Fitting a minibinder to a HicA family toxin

A protein surface rich in charged and polar side chains poses an awkward problem: water already satisfies those groups, so a binder must replace the interactions it displaces. The site here, on a type II toxin-antitoxin system HicA family toxin from Pseudomonadota, mixed lysine, arginine and glutamate with histidine and tyrosine rings. All structures and outcomes below came from computer predictions, with nothing measured.

The target sequence: MLQRVFTTPTSASIAFSEIEALLAALGAEVSEREGSRMKFMLRGEEWHAHRPHPGKAAKKYQVEQVRELLNRLEIHP

The starting 84-residue minibinder: MELEEYIEKNKDKFSKEQLEALKTQFEYFQDASEDPELHKQALKTKPGGLEKYSKEELEVFAKIFEEINPKAGKIFRELIKRLS

Structure prediction before any mutation:
């Protein structure tokens, strides 16, 4: 999954649940907020996102934000 | 007017890469226009991937966003001012 997040052009086919699993496997703490709002905390970095309906892909901008987060933390494929 | 209608009418004015960037960025700023937490996040983080676009390209994006969704455009303009 890590390689797919870093693939260019940005994938439109990564399920949001796959991003949740990736961040959890990396040690992120997850807080669920009102209205499908999610907060991920990974090594002092926060990422806020809206969870789509079950089974839907993450928006491309969300994948790019996760890539940027992992870059800032020096986590690479 | 929706973004995809604008793109179809103006596709000869933009590169393939510009059109993709336009679509991706618009989705974010549209969501940020409706969610204060995403609005704050948009202004706090460094603009990932926007550094590769020229000042002229960012201005064109800003005008398009404002025409389609004034709130999204306002947030985008706040962000690109920080790049100056």
């Amino acid at each position: 999954m890590l390689q797919r997040v870093f693939t260019t052009p940005t994938s439109a086919s990564i399920a949001f649940s796959e991003i949740e699993a990736l961040l959890a496997a990396l040690g992120a703490e997850v807080s669920e907020r009102e209205g499908s709002r999610m907060k991920f905390m990974l090594r002092g970095e926060e990422w806020h996102a809206h969870r789509p309906h079950p089974g839907k892909a993450a928006k491309k901008y969300q994948v790019e934000q996760v890539r940027e987060l992992l870059n800032r933390l020096e986590i690479h494929p | 007017m929706e973004l995809e209608e604008y793109i179809e009418k103006n596709k000869d004015k933009f590169s393939k890469e510009q059109l993709e960037a336009l679509k991706t960025q618009f989705e974010y700023f549209q969501d940020a226009s409706e969610d204060p937490e995403l609005h704050k996040q948009a202004l706090k983080t460094k603009p990932g991937g926007l550094e590769k676009y020229s000042k002229e390209e960012l201005e064109v994006f800003a005008k398009i966003f404002e025409e389609i969704n004034p709130k999204a455009g306002k947030i985008f303009r706040e962000l690109i001012k920080r790049l100056s």

In the starting model, the binder's second helix laid T24, E27, Y28 and D31 against target Y61, while E20 and D31 formed salt bridges with target K60 and K59, respectively. Binder D35, in the following loop, met target R37 and H50. From the third helix, L38 packed against target H48 and H50, and Q41 hydrogen-bonded to the backbone of that H48.

Each mutant was built on and compared with the reference, meaning the best design up to that point. Replacements always refer to the binder, and the toxin's residues are labelled as target.

E20R/D31E/E37W/L38I left predicted affinity about where it was. The tryptophan spread across the target's strands, contacting R37, H48, H50 and their neighbors, while I38 still touched target H50 and E31 preserved the aspartate's interactions. However, the salt bridges from position 20 to target K60 and from D35 to target R37 disappeared. Gains and losses may have cancelled, and the starting design remained the reference.

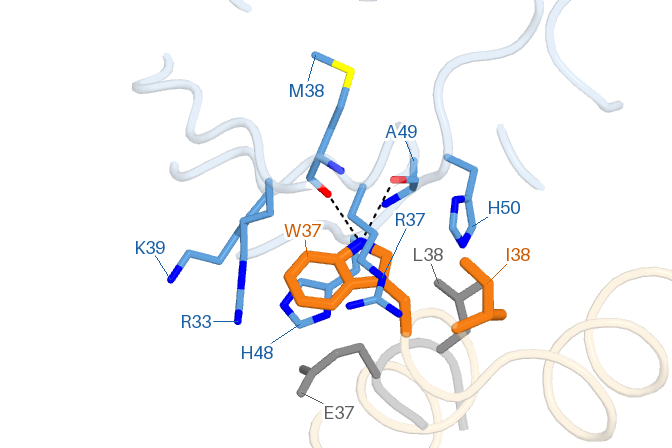
E37W and L38I near target R37, H48 and H50, with old side chains gray, new ones orange and target residues blue. Dashes in these pictures mark polar contacts in a single prediction; some don't hold up in repeat predictions, and the text doesn't count them.

Y28K was predicted to stabilize the complex and became the reference. This second-helix tyrosine had packed against target Y61 and Q65, hydrogen-bonding to the latter. Lysine kept only the Y61 contact, but binder Q41 now hydrogen-bonded to target Q65 and touched target W47. A slim, flexible chain can still lie against an aromatic ring, and it perhaps let the neighboring helix settle better.

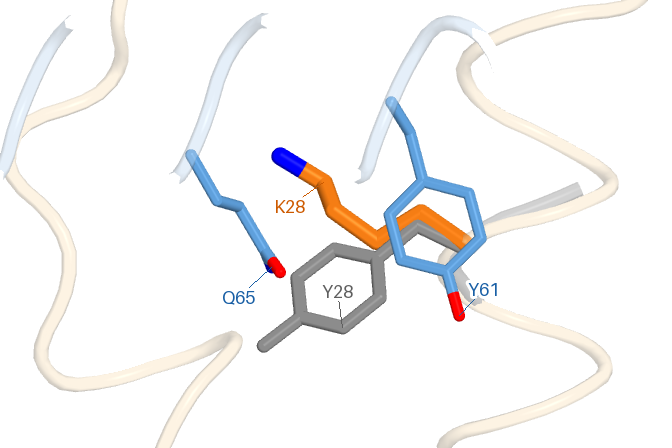
Y28K beside target Y61 and Q65.

I64V made no real difference to the calculation and was not kept. Neither side chain at this fourth-helix position made lasting contact with the target.

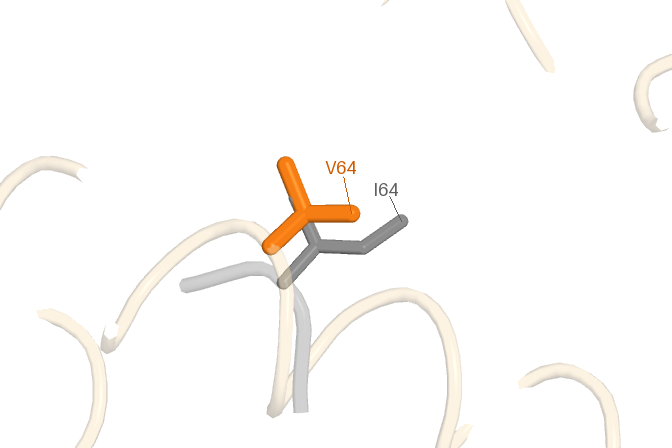
I64V, with no target residue close enough to draw.

With D35N/L38Y/T45I/K46M, predicted affinity fell steeply, and the binder could no longer be placed reliably. Asparagine removed the charge that paired with target R37, and tyrosine added bulk against the target's histidines. Either could have mattered, whereas T45 and K46 had only grazed the target.

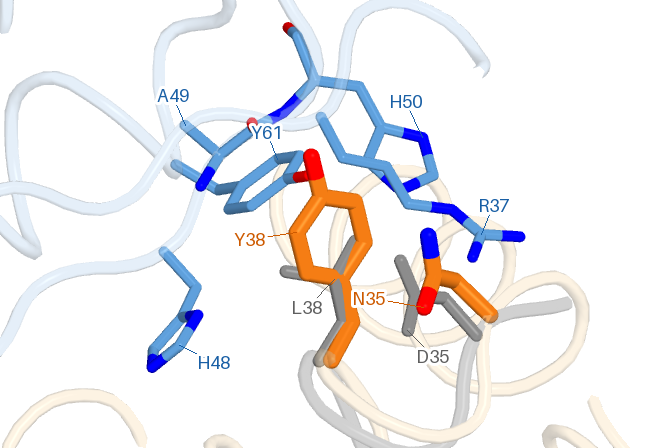
L38Y and D35N overlaid on the reference pose, near target R37, H48 and H50.

The calculation strongly disfavored K28Y/D35E/E37V/L38F, giving no dependable binding mode. Besides restoring the earlier tyrosine and removing a glutamate that touched target H48, it lengthened the acid at 35 and put a ring at 38. Charge and hydrophobicity survived at those two positions, so shape may have mattered too.

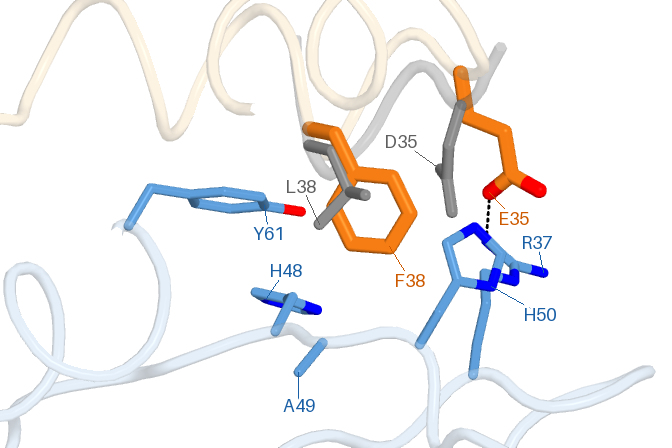
L38F and D35E near target R37, H48 and H50.

E2D brought neither a predicted gain nor a loss, and the reference stood. Both acids sat near the binder's N-terminus without engaging the target.

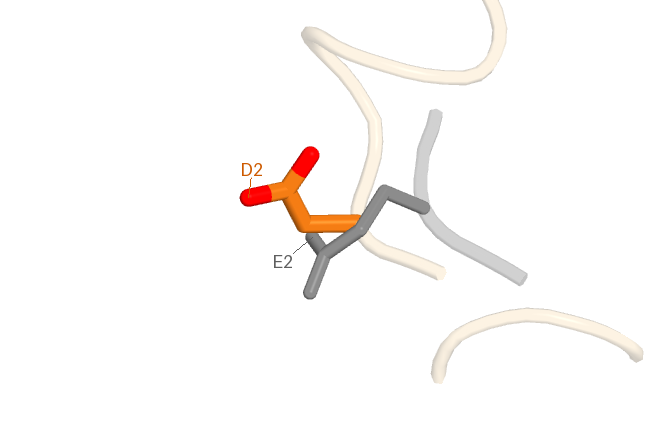
E2D, with no target residue within drawing range.

Predicted affinity rose with E20V/K52R/Y53E/F65I, and all four replacements were carried forward. Valine gave up the salt bridge to target K60 and merely brushed that lysine, suggesting that the exposed ion pair was dispensable. Loop positions 52 and 53 and fourth-helix position 65 had no persistent target partners before or after, so the contacts did not explain the gain.

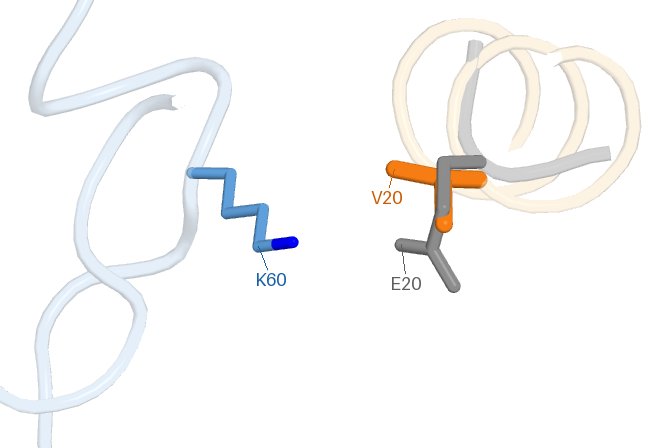
E20V beside target K60.

E27N/L38E/T45E/K46G produced a large predicted loss and an uncertain placement. It shortened a side chain resting on target Y61 and put a carboxylate where leucine had covered the target's histidines. Burying a charge there would plausibly be costly, although the other replacements could have contributed.

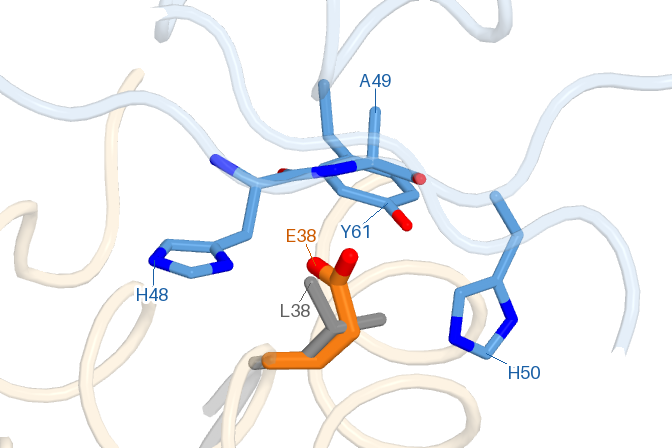
L38E overlaid on the reference pose, near target H48, A49 and H50.

E34Q/D35E/L38N/A42R was predicted to destabilize the complex severely, leaving no trustworthy model of it. E34 and A42 had offered the target little or nothing. The likelier causes were the longer acid facing target R37 and the polar amide replacing leucine's hydrocarbon surface.

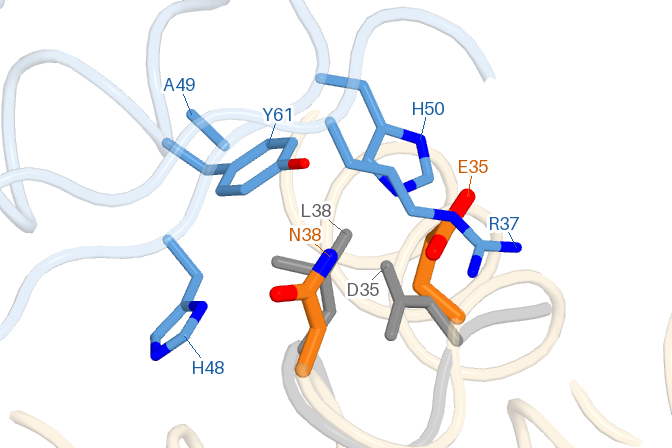
L38N and D35E overlaid on the reference pose, near target R37, H48 and H50.

A32V lowered predicted affinity and was set aside. Neither residue at this second-helix position held a target contact, but binder R52 gained a salt bridge to target E64 while Q41 lost its hydrogen bond to target Q65. The branched side chain may have acted indirectly, by shifting the binder's helices.

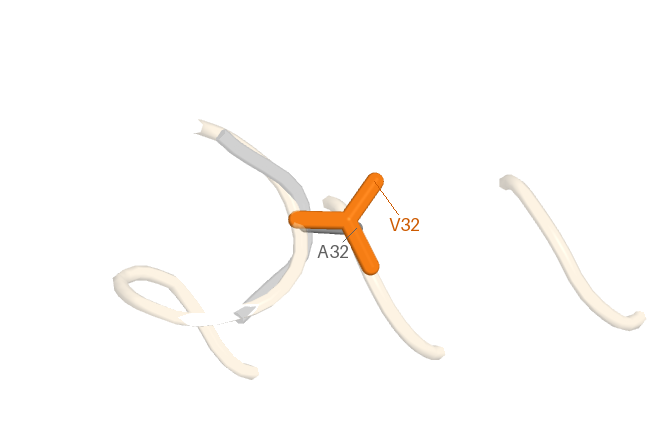
A32V, with no target residue near enough to show.

For E27L/D31E/E37S/G48D, the predicted loss was large. L27 and E31 still lay against target Y61, E31 kept the salt bridge to target K59, and S37 touched target H48. The new loop aspartate paired with target R67 but also pressed close to target E64. Repulsion between those acids, or the loss of glycine's backbone freedom, could explain the result.

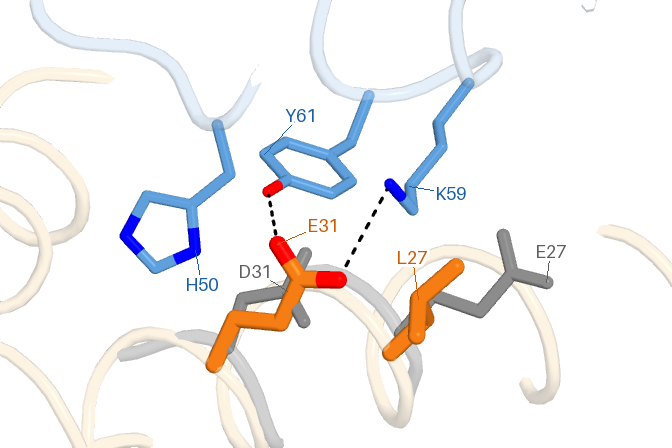
D31E and E27L near target H50, K59 and Y61.

Predicted affinity dropped sharply for E34Y/E37Q/L38D/K46A, whose position on the target became unclear. Of the residues replaced, L38 had been the most involved in the interface. A short, charged aspartate was probably a poor substitute against the target's histidine rings.

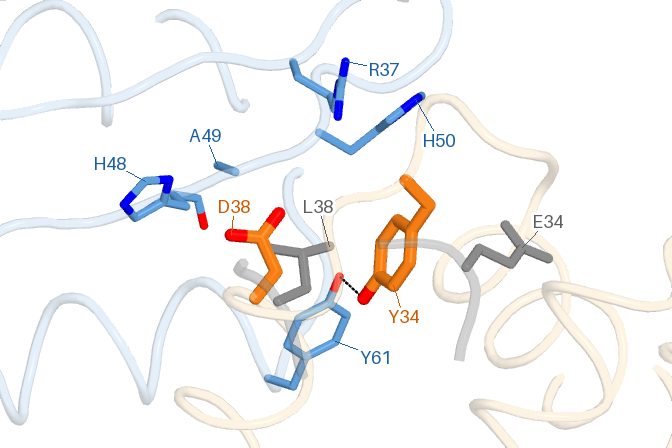
L38D and E34Y near target R37, H48 and H50.

T24Q/K28S/D35V/T45L was heavily disfavored by the calculation, which found no convincing arrangement for the pair. L38 was intact this time, but valine could not reproduce the polar bonds from D35 to target R37 and H50. The replacements at 24 and 28 also altered the packing around target Y61, so the cause remained ambiguous.

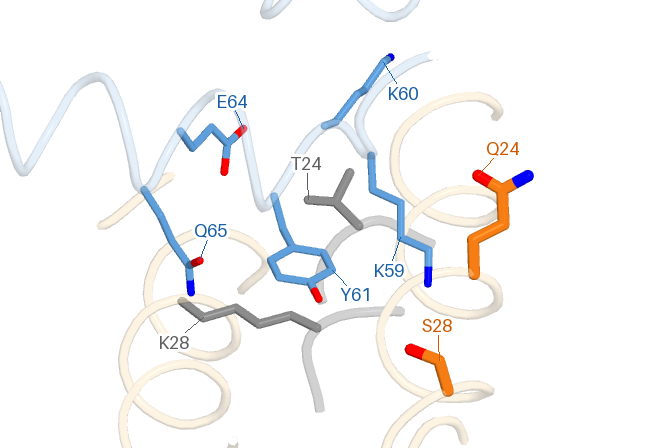
T24Q and K28S overlaid on the reference pose, near target K60, Y61 and Q65.

A steep predicted loss followed E34K/D35T/L38K/A42E, again without a reliable docking geometry. The mutant removed two acids near target R37 and introduced two lysines, which may have set up repulsion from this basic patch.

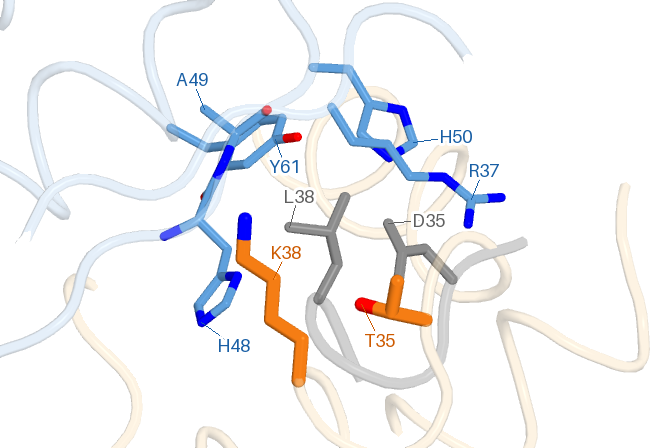
L38K and D35T overlaid on the reference pose, near target R37, H48 and H50.

E2D/A32V/E34A/K46F gave a predicted gain and became the reference. None of its new side chains made substantial target contact. Elsewhere, D35 added packing against target R37 and R52 paired with target E64, while E37 loosened from target H48 and Q41 lost its bond to target Q65. Tried singly, E2D had been neutral and A32V unfavorable, the latter despite the same R52 salt bridge. That pointed to E34A, K46F or the combination, without separating them.

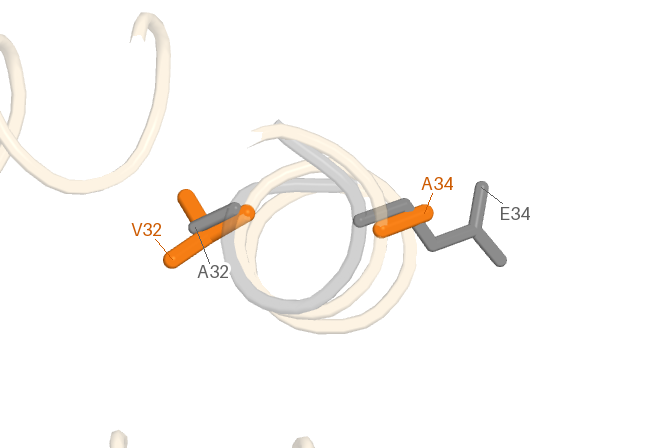
E34A and A32V, with no target residue close enough to draw.

With E27R/E37M/L38Q/G48N, predicted affinity fell a long way and the binding mode was unresolved. Arginine reversed a charge beside target Y61, near the target's lysines, and glutamine made position 38 polar. Both were plausible liabilities, and the reference was retained.

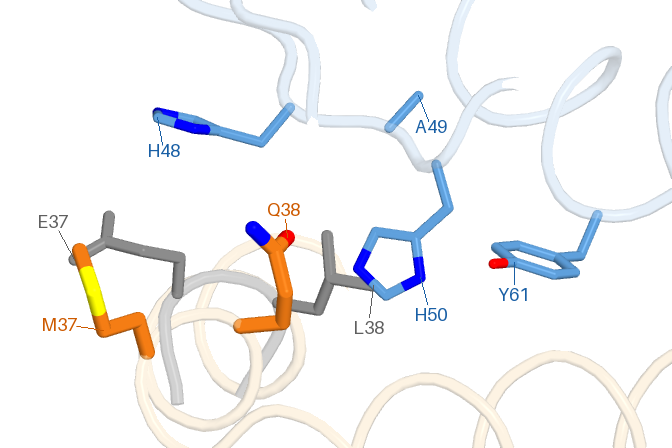
L38Q and E37M overlaid on the reference pose, near target H48, A49 and H50.

The best design overall combined Y28K, E20V/K52R/Y53E/F65I and E2D/A32V/E34A/K46F. It had a confidently modelled interface and a large predicted gain over the start.

Its sequence: MDLEEYIEKNKDKFSKEQLVALKTQFEKFQDVSADPELHKQALKTFPGGLERESKEELEVFAKIIEEINPKAGKIFRELIKRLS

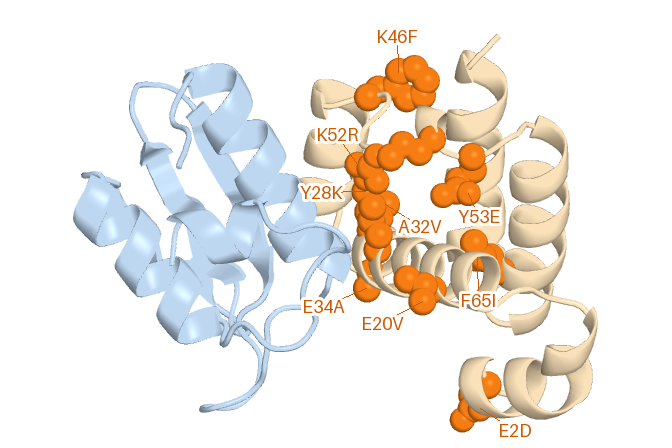
The whole final complex, with the target pale blue, the binder pale orange and side chains that differ from the start as orange spheres.

For this target, the predictions favored surrounding its Y61 with binder T24, E27, K28 and an acid at 31 that also reached target K59. Lysine was preferred to tyrosine at 28. On the target's strands, they favored aspartate at binder position 35, facing R37 and H50, and a medium-sized aliphatic residue at 38, against the histidines. Leucine served there, and isoleucine was tolerated in one combination. Binder Q41 supplied a hydrogen bond to the backbone of target H48, and R52 paired with target E64, though that pair alone did not ensure a predicted gain.

The changes to avoid were replacing D35, putting aromatic, polar or charged residues at 38, and placing an acid at binder position 48 near target E64. Each appeared only in heavily disfavored mutants, but always alongside other replacements, so these cautions remained inferences.